Engineer: A loop glycine, just past a helix, stands out at this site on a DJ-1/PfpI family protein. We start with an antibody Fv against it.

Target: MRVAFVIYDGFQILDLTGPHEVFEATGRYECLVVGRRAGPVTASGGLRVHAPSGPDLAPESIDTLVVAGGAGVDEARGDAALVGWVARTARTARRVASVCSGALLLAEAGVLEGRRVTTHWGREEQLQV

Starting Fv: VH: EVQLVESGAEVKKPGSSVKVSCMASGGTSGVNFISWVRQAPGQGLEWMGGINVFYGIANYAQKFQGRVTITADASTSTVYMELSSLRSEDTAVYYCARVSKEDLPSRISYYMDVWGQGTTVTVSS VL: QSALTQPASLSGSPGQSITISCSGSSSNIGKNGSISWYQQHPGKAPKLIIYDASKRPSGVSDRLSGSKSGTTASLTISGLQAEDEADYYCSSNENASNLVFGGGTKLTVL

Computed backbone of the complex, before any changes:
């Protein structure tokens, strides 16, 4: 099964690395990292992560979509290509999740309406999308 | 150079169990996943299961679910495969192999680049 | 019962080229193209010869090449030699733990 992790400049490094390690440890998931474009993405703490692809993966091939949070989310919400891809992917994904403020990117994509979504690792709310 | 060395040949009776070992040596960084693949006489390769050697999380092919147990001992760089309730059709060569990966723009490429020499298990009455 | 279909046997003469097919579906070969090929001589362990459909590991002859089109992967061996006589397996690998092998092809040289 394919898991796509959405990151952008100013994302929180643990919002990627935590869930990525959990999925990778099982050996049952193909874990893909998606930025605004292929190339380096700088986390809020200054660490750089290479995103192998931009938002051009086949949306219907994604089982689980995970959106990182971070201070950069306000700029990322303004990226129509990224938001559009998130919206298309969320329509067919079995699971959609966000960490912290990553829910704001999902909201901009119109994803939260009528869909089950988890919005935070430590939060106890779950949203039906 | 990573090498995988398996335990010696085994002769077993029906209904018993066999435990095959696979020891990694020669610079074991990059050994994260080990698969077990068997080959009955004159037959093809059949995946049995695999393990994340760091976390000890194992996955099994549906056919072997309930009869196979794969474990890892990180302190000795050794993985074990135990097959229970042996039958004559379990007579095969049992290979361990390292699963490696390459991150690519739209996919992950998985492949088995290092193989053990194989362990012959014979089940006869 | 394998999701990957290979011819059971093929033969060729020394110096010829031969192509071994591996037919799958849109859900494996057609989906991601992550195909590997293994060569196995009698009494020996399998050896990786092609990964990611077309890449060769270090030490593998450039006479061996791989390709993929649609739902079929192909292994081509040019300039056949006696040492190419072996069994060949394709594998579709969707993650670290879900590995599928083709049924294998016995290649005979002359």
């Amino acid at each position: 099964m394919r898991v796509a992790f959405v990151i952008y400049d100013g994302f929180q490094i643990l919002d990627l690395t935590g869930p990525h390690e959990v999925f990778e440890a099982t050996g049952r998931y193909e874990c893909l990292v998606v930025g605004r474009r292929a190339g380096p993405v700088t986390a809020s703490g200054g660490l750089r992560v290479h995103a192998p692809s931009g938002p051009d993966l086949a949306p219907e091939s994604i089982d689980t979509l995970v959106v990182a949070g971070g201070a950069g989310v306000d700029e990322a919400r303004g990226d129509a290509a990224l938001v559009g891809w998130v919206a298309r992917t969320a329509r067919t994904a079995r699971r959609v999740a966000s960490v912290c403020s990553g829910a704001l990117l999902l909201a901009e994509a119109g994803v939260l309406e009528g869909r089950r979504v988890t919005t935070h690792w430590g939060r106890e709310e779950q949203l039906q999308v | 150079e990573v090498q995988l060395v398996e335990s010696g040949a085994e002769v077993k009776k029906p209904g018993s169990s066999v435990k095959v070992s696979c020891m990694a040596s020669g610079g074991t960084s990059g050994v994260n996943f080990i698969s077990w693949v068997r080959q009955a006489p004159g037959q093809g390769l059949e995946w049995m299961g695999g393990i994340n050697v760091f976390y000890g999380i194992a996955n099994y092919a549906q056919k072997f679910q309930g009869r196979v147990t794969i474990t890892a001992d990180a302190s000795t760089s050794t993985v074990y495969m135990e097959l229970s309730s042996l039958r004559s059709e379990d007579t095969a060569v049992y290979y361990c192999a390292r699963v490696s990966k390459e991150d690519l723009p739209s996919r992950i490429s998985y492949y088995m680049d290092v193989w053990g020499q194989g362990t012959t298990v014979t089940v006869s009455s | 019962q394998s999701a990957l279909t290979q011819p059971a046997s093929l033969s060729g003469s020394p110096g010829q080229s031969i192509t071994i097919s591996c037919s799958g579906s849109s859900s494996n070969i057609g989906k991601n193209g992550s195909i590997s090929w293994y060569q196995q001589h009698p009494g020996k362990a399998p050896k990786l010869i092609i990964y990611d459909a077309s890449k060769r590991p270090s030490g593998v002859s450039d006479r061996l090449s791989g390709s993929k089109s649609g739902t079929t992967a192909s292994l081509t061996i040019s300039g056949l030699q006696a040492e190419d006589e072996a069994d060949y397996y394709c594998s579709s690998n969707e993650n670290a733990s879900n590995l599928v092998f083709g049924g294998g092809t016995k290649l005979t040289v002359l």

Analyst: That is G27, whose lack of a side chain leaves its backbone accessible. All structures and binding outcomes here are computed, not measured. HC and LC mark antibody heavy and light chain residues, numbered sequentially along each chain; unmarked residues are the target's.

Engineer: What does HC F33L+Y55A with LC N95V do?

Analyst: The modelled interaction gets much weaker. Originally, HC F33 in CDR-H1 rests on G27, HC Y55 in CDR-H2 hydrogen-bonds to E21, and LC N95 in CDR-L3 bonds to the R28 backbone. Alanine and valine cannot make those side-chain bonds, but this candidate has no reliable placement, so blame is uncertain.

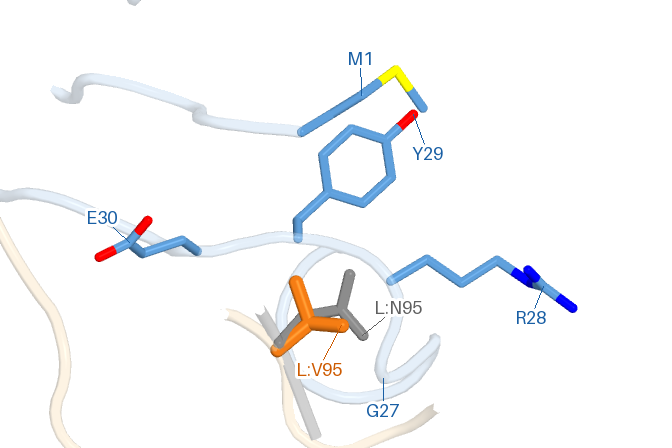
LC N95V near G27, R28 and Y29, with the old side chain gray, the new orange and target residues blue. These views use one predicted model apiece and draw its polar contacts as dashes; the text goes by what most predictions agree on, which may be fewer bonds.

Engineer: And HC I57T+S106V with LC A96V?

Analyst: That is expected to be a far weaker binder, with no dependable pose. Threonine offers less nonpolar surface where HC I57 covers A25. HC S106 in CDR-H3 and LC A96 bond through their backbones to R2 and G27, respectively, and branched valines might distort those loops.

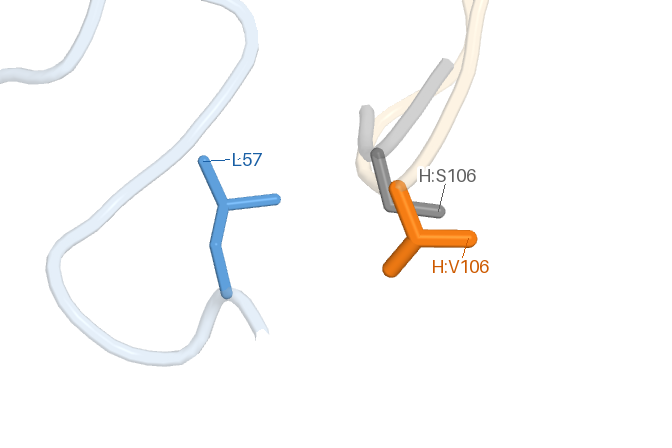
HC S106V near L57.

Engineer: How about HC N59Y+Y110F?

Analyst: It is predicted to impair binding severely. HC N59 in CDR-H2 hydrogen-bonds to R28 and the T26 backbone, while HC Y110 in CDR-H3 bonds to the Y29 backbone. The mutations remove the amide and hydroxyl responsible, and no convincing complex emerges.

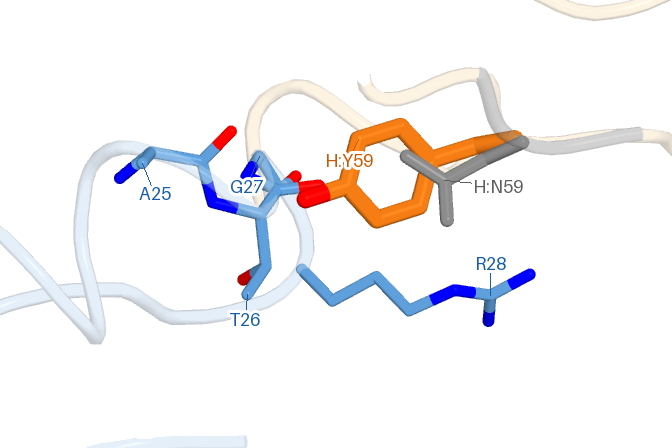
HC N59Y laid onto the earlier pose, near T26, G27 and R28.

Engineer: What about HC N59S+Y110M?

Analyst: Again the modelled interaction is far weaker and the placement unresolved. Serine is shorter than asparagine, and methionine has no hydroxyl. Both candidates may lose the same bonds, though neither separates the two positions.

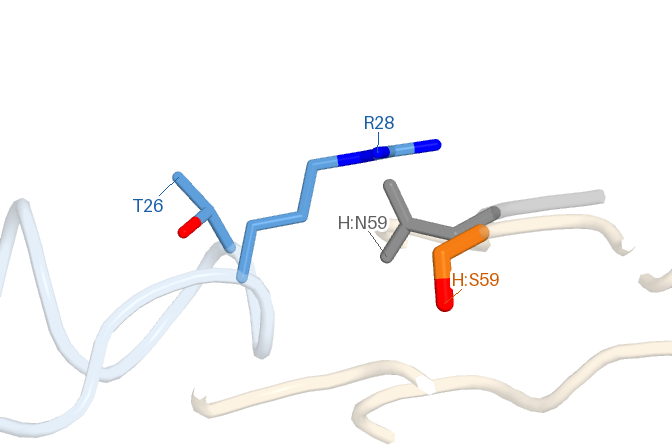
HC N59S laid onto the earlier pose, near T26 and R28.

Engineer: Take HC F33R+Y55L+I108L.

Analyst: A much weaker binder is expected. Aromatic rings disappear beside G27 and E21, and leucine rebranches the CDR-H3 side chain lying against strand residues E30 and L32. Without a trustworthy pose, I cannot rank those costs.

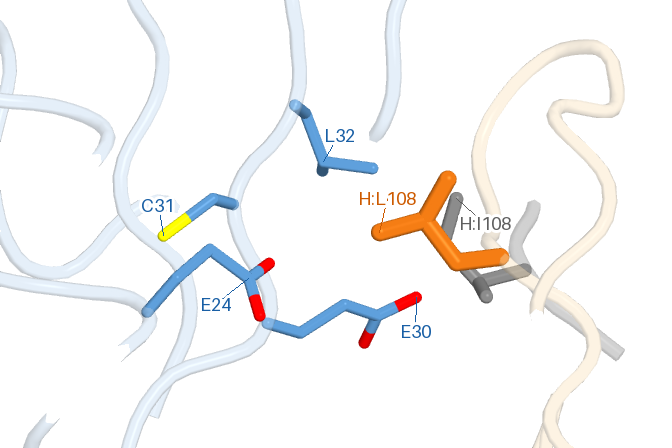
HC I108L near E30, C31 and L32.

Engineer: What happens with HC K101W+D103N and LC S97G?

Analyst: Predicted binding drops sharply, and the Fv finds no settled position. Tryptophan cannot replace the salt bridge from HC K101 in CDR-H3 to E24. Glycine removes the LC S97 hydroxyl that bonds to G27, while HC D103 has no steady contact to lose.

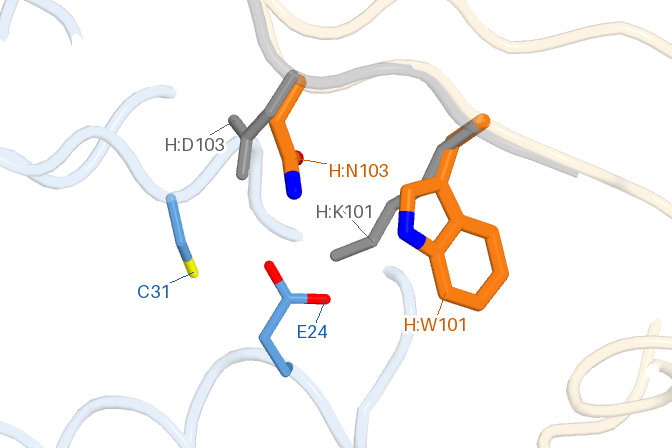
HC K101W+D103N laid onto the earlier pose, near E24 and C31.

Engineer: And HC F33R+Y55F?

Analyst: The modelled interaction gets weaker. HC R33 trades packing on G27 for a hydrogen bond to the A25 backbone. HC F55 still lies against E21 and A25 but cannot bond to E21. Bonds from HC N52 to A25, HC S106 to R2 and LC N95 to R28 also vanish, suggesting wider disruption.

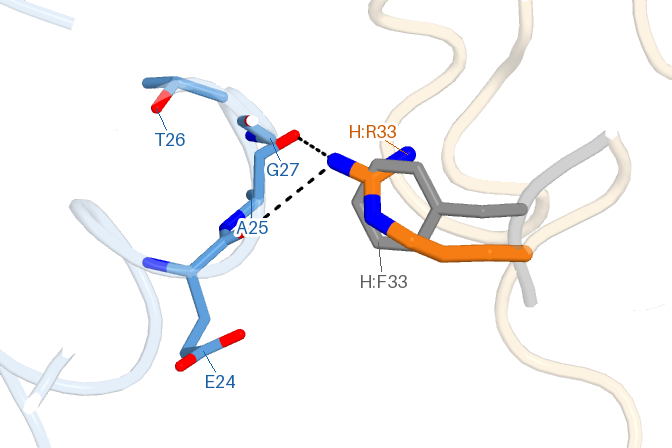
HC F33R near A25, T26 and G27.

Engineer: What of HC F33H+Y55R?

Analyst: It is predicted to impair binding greatly. Arginine could in principle pair with E21, but no credible pose supports that. Losing aromatic coverage of A25 and G27 may matter more. The starting design remains the incumbent.

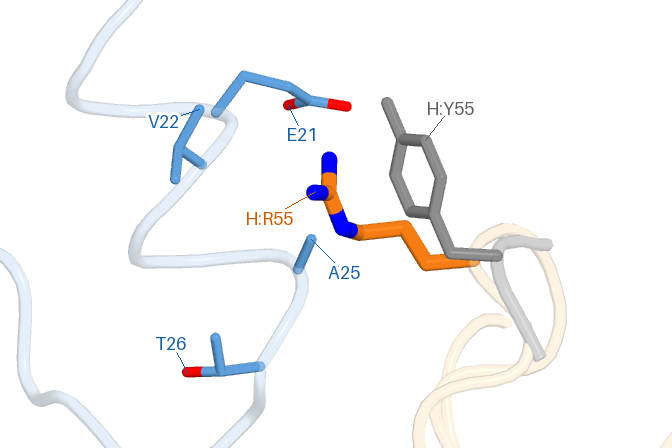
HC Y55R laid onto the earlier pose, near E21, A25 and T26.

Engineer: How does HC N32R+F33W fare?

Analyst: It is expected to be a stronger binder and becomes the incumbent. Where HC N32 had no steady contact, arginine forms a salt bridge with E21. The broader HC W33 ring covers A25 and T26 as well as G27. Either could explain the gain. The backbone bond to R2 passes from HC S106 to LC K31, and HC N52 and LC A96 lose some packing.

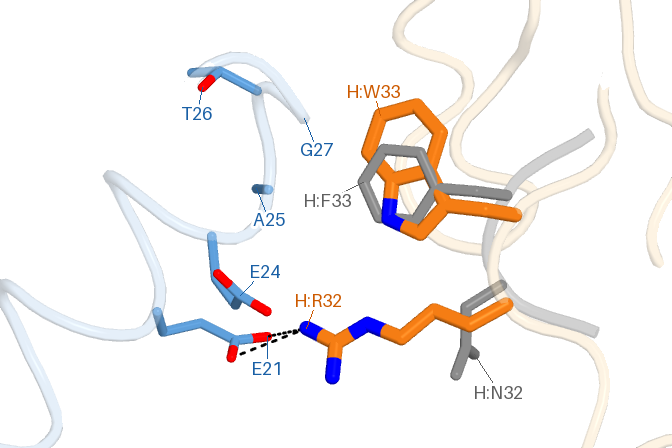
HC N32R+F33W near E21, A25, T26 and G27.

Engineer: On that background, HC P105L+S106A+R107Q?

Analyst: The modelled interaction becomes far weaker, with no reliable pose. In the incumbent, HC P105 grazes P52, S53 and L57, HC S106 rests on P59, and HC R107 brushes R2, E30 and L32. Such light contacts hardly explain the drop; perhaps the proline holds CDR-H3 in shape.

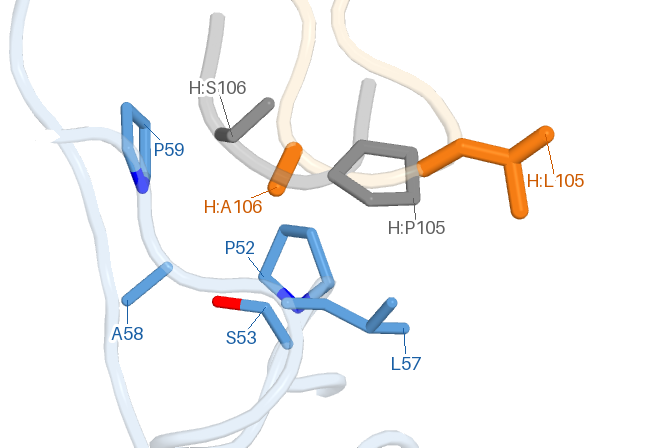
HC P105L+S106A near P52, S53, L57 and P59.

Engineer: What about HC Y55F+S106T+I108L?

Analyst: These are predicted to impair binding heavily, leaving the pose uncertain. The hydroxyl that bonds to E21 goes, and side-chain branching changes beside P59 and L32. Chemically conservative mutations can evidently be costly together.

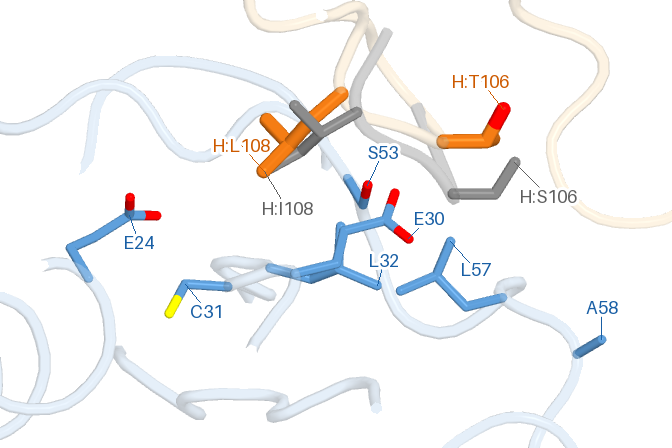
HC S106T+I108L near E30, L32, S53 and L57.

Engineer: And LC N32Y+E94K+N98D?

Analyst: The modelled interaction gets stronger, so all three carry forward. In CDR-L1, LC N32 only skims R2, whereas tyrosine packs against P59, a favorable ring-on-proline pairing. In CDR-L3, LC K94 hardly reaches E30, like the glutamate before it, and LC position 98 still has no steady contact. LC N95 gains packing on Y29, while LC K31 loses its R2 bond. The tyrosine is a plausible but unproven cause.

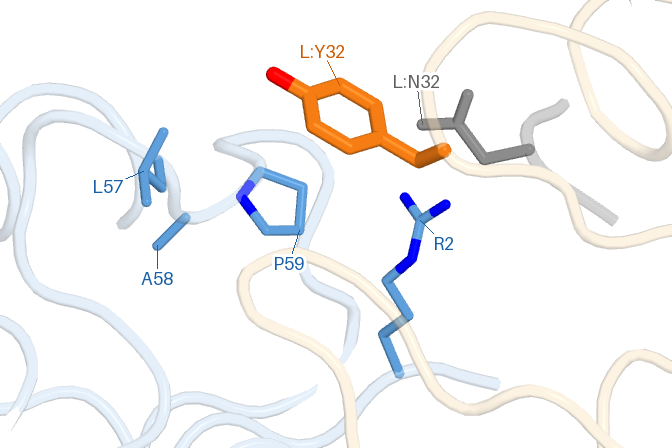
LC N32Y near R2, L57 and P59.

Engineer: What does HC D103T with LC G33A do?

Analyst: It is predicted to improve binding, giving a new incumbent. Unlike the aspartate, HC T103 packs on P52, which probably suits an uncharged side chain with a methyl group. LC A33, like the glycine, makes no steady contact, though it might stiffen CDR-L1.

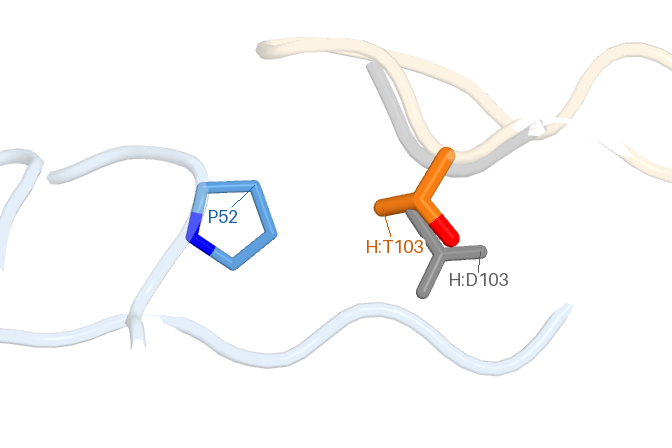
HC D103T near P52.

Engineer: And HC L104T+R107H?

Analyst: Predicted binding is essentially unchanged, so the incumbent stays. Before and after, HC position 104 just grazes P52, and HC position 107 just grazes E30 and L32. These side chains appear peripheral.

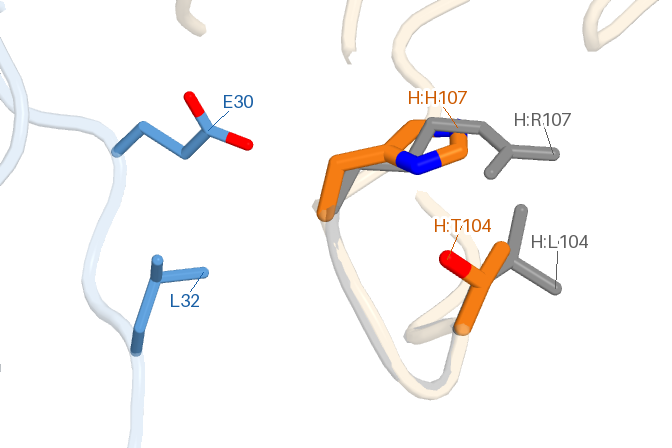
HC L104T+R107H near E30 and L32.

Engineer: Which design is best overall?

Analyst: The one combining HC N32R+F33W+D103T with LC N32Y+G33A+E94K+N98D. It is expected to be a much stronger binder than the start, with moderate confidence in its modelled interface.

Final Fv: VH: EVQLVESGAEVKKPGSSVKVSCMASGGTSGVRWISWVRQAPGQGLEWMGGINVFYGIANYAQKFQGRVTITADASTSTVYMELSSLRSEDTAVYYCARVSKETLPSRISYYMDVWGQGTTVTVSS VL: QSALTQPASLSGSPGQSITISCSGSSSNIGKYASISWYQQHPGKAPKLIIYDASKRPSGVSDRLSGSKSGTTASLTISGLQAEDEADYYCSSNKNASDLVFGGGTKLTVL

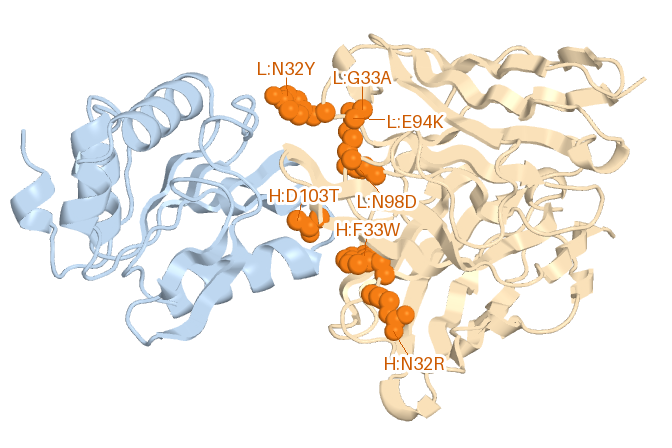
The final complex, target pale blue and binder pale orange, with side chains that differ from the start as orange spheres.

Engineer: So what does this target want from a binder?

Analyst: The predictions favor a broad aromatic, HC W33, over T26 and G27, with hydrogen bonds to the loop backbone from HC N59 and LC N95, A96 and S97. Along the helix, they favor HC Y55 bonding to E21, positive HC K101 opposite E24, and polar HC N52 with nonpolar HC I57 at A25. The HC R32 salt bridge is absent from the final model, so its value is less clear.

Further out, they favor branched, nonpolar HC I108 against E30 and L32, and uncharged packing on the prolines, with HC T103 at P52 and LC Y32 at P59. HC P105, whose backbone bonds to S53 in the final model, looks worth keeping.

They disfavor combinations that strip the central hydrogen-bonding groups, give up the rings at HC 33 and 55, or remove the charge facing E24. Since mutations always come in groups here, each single-position preference remains an inference.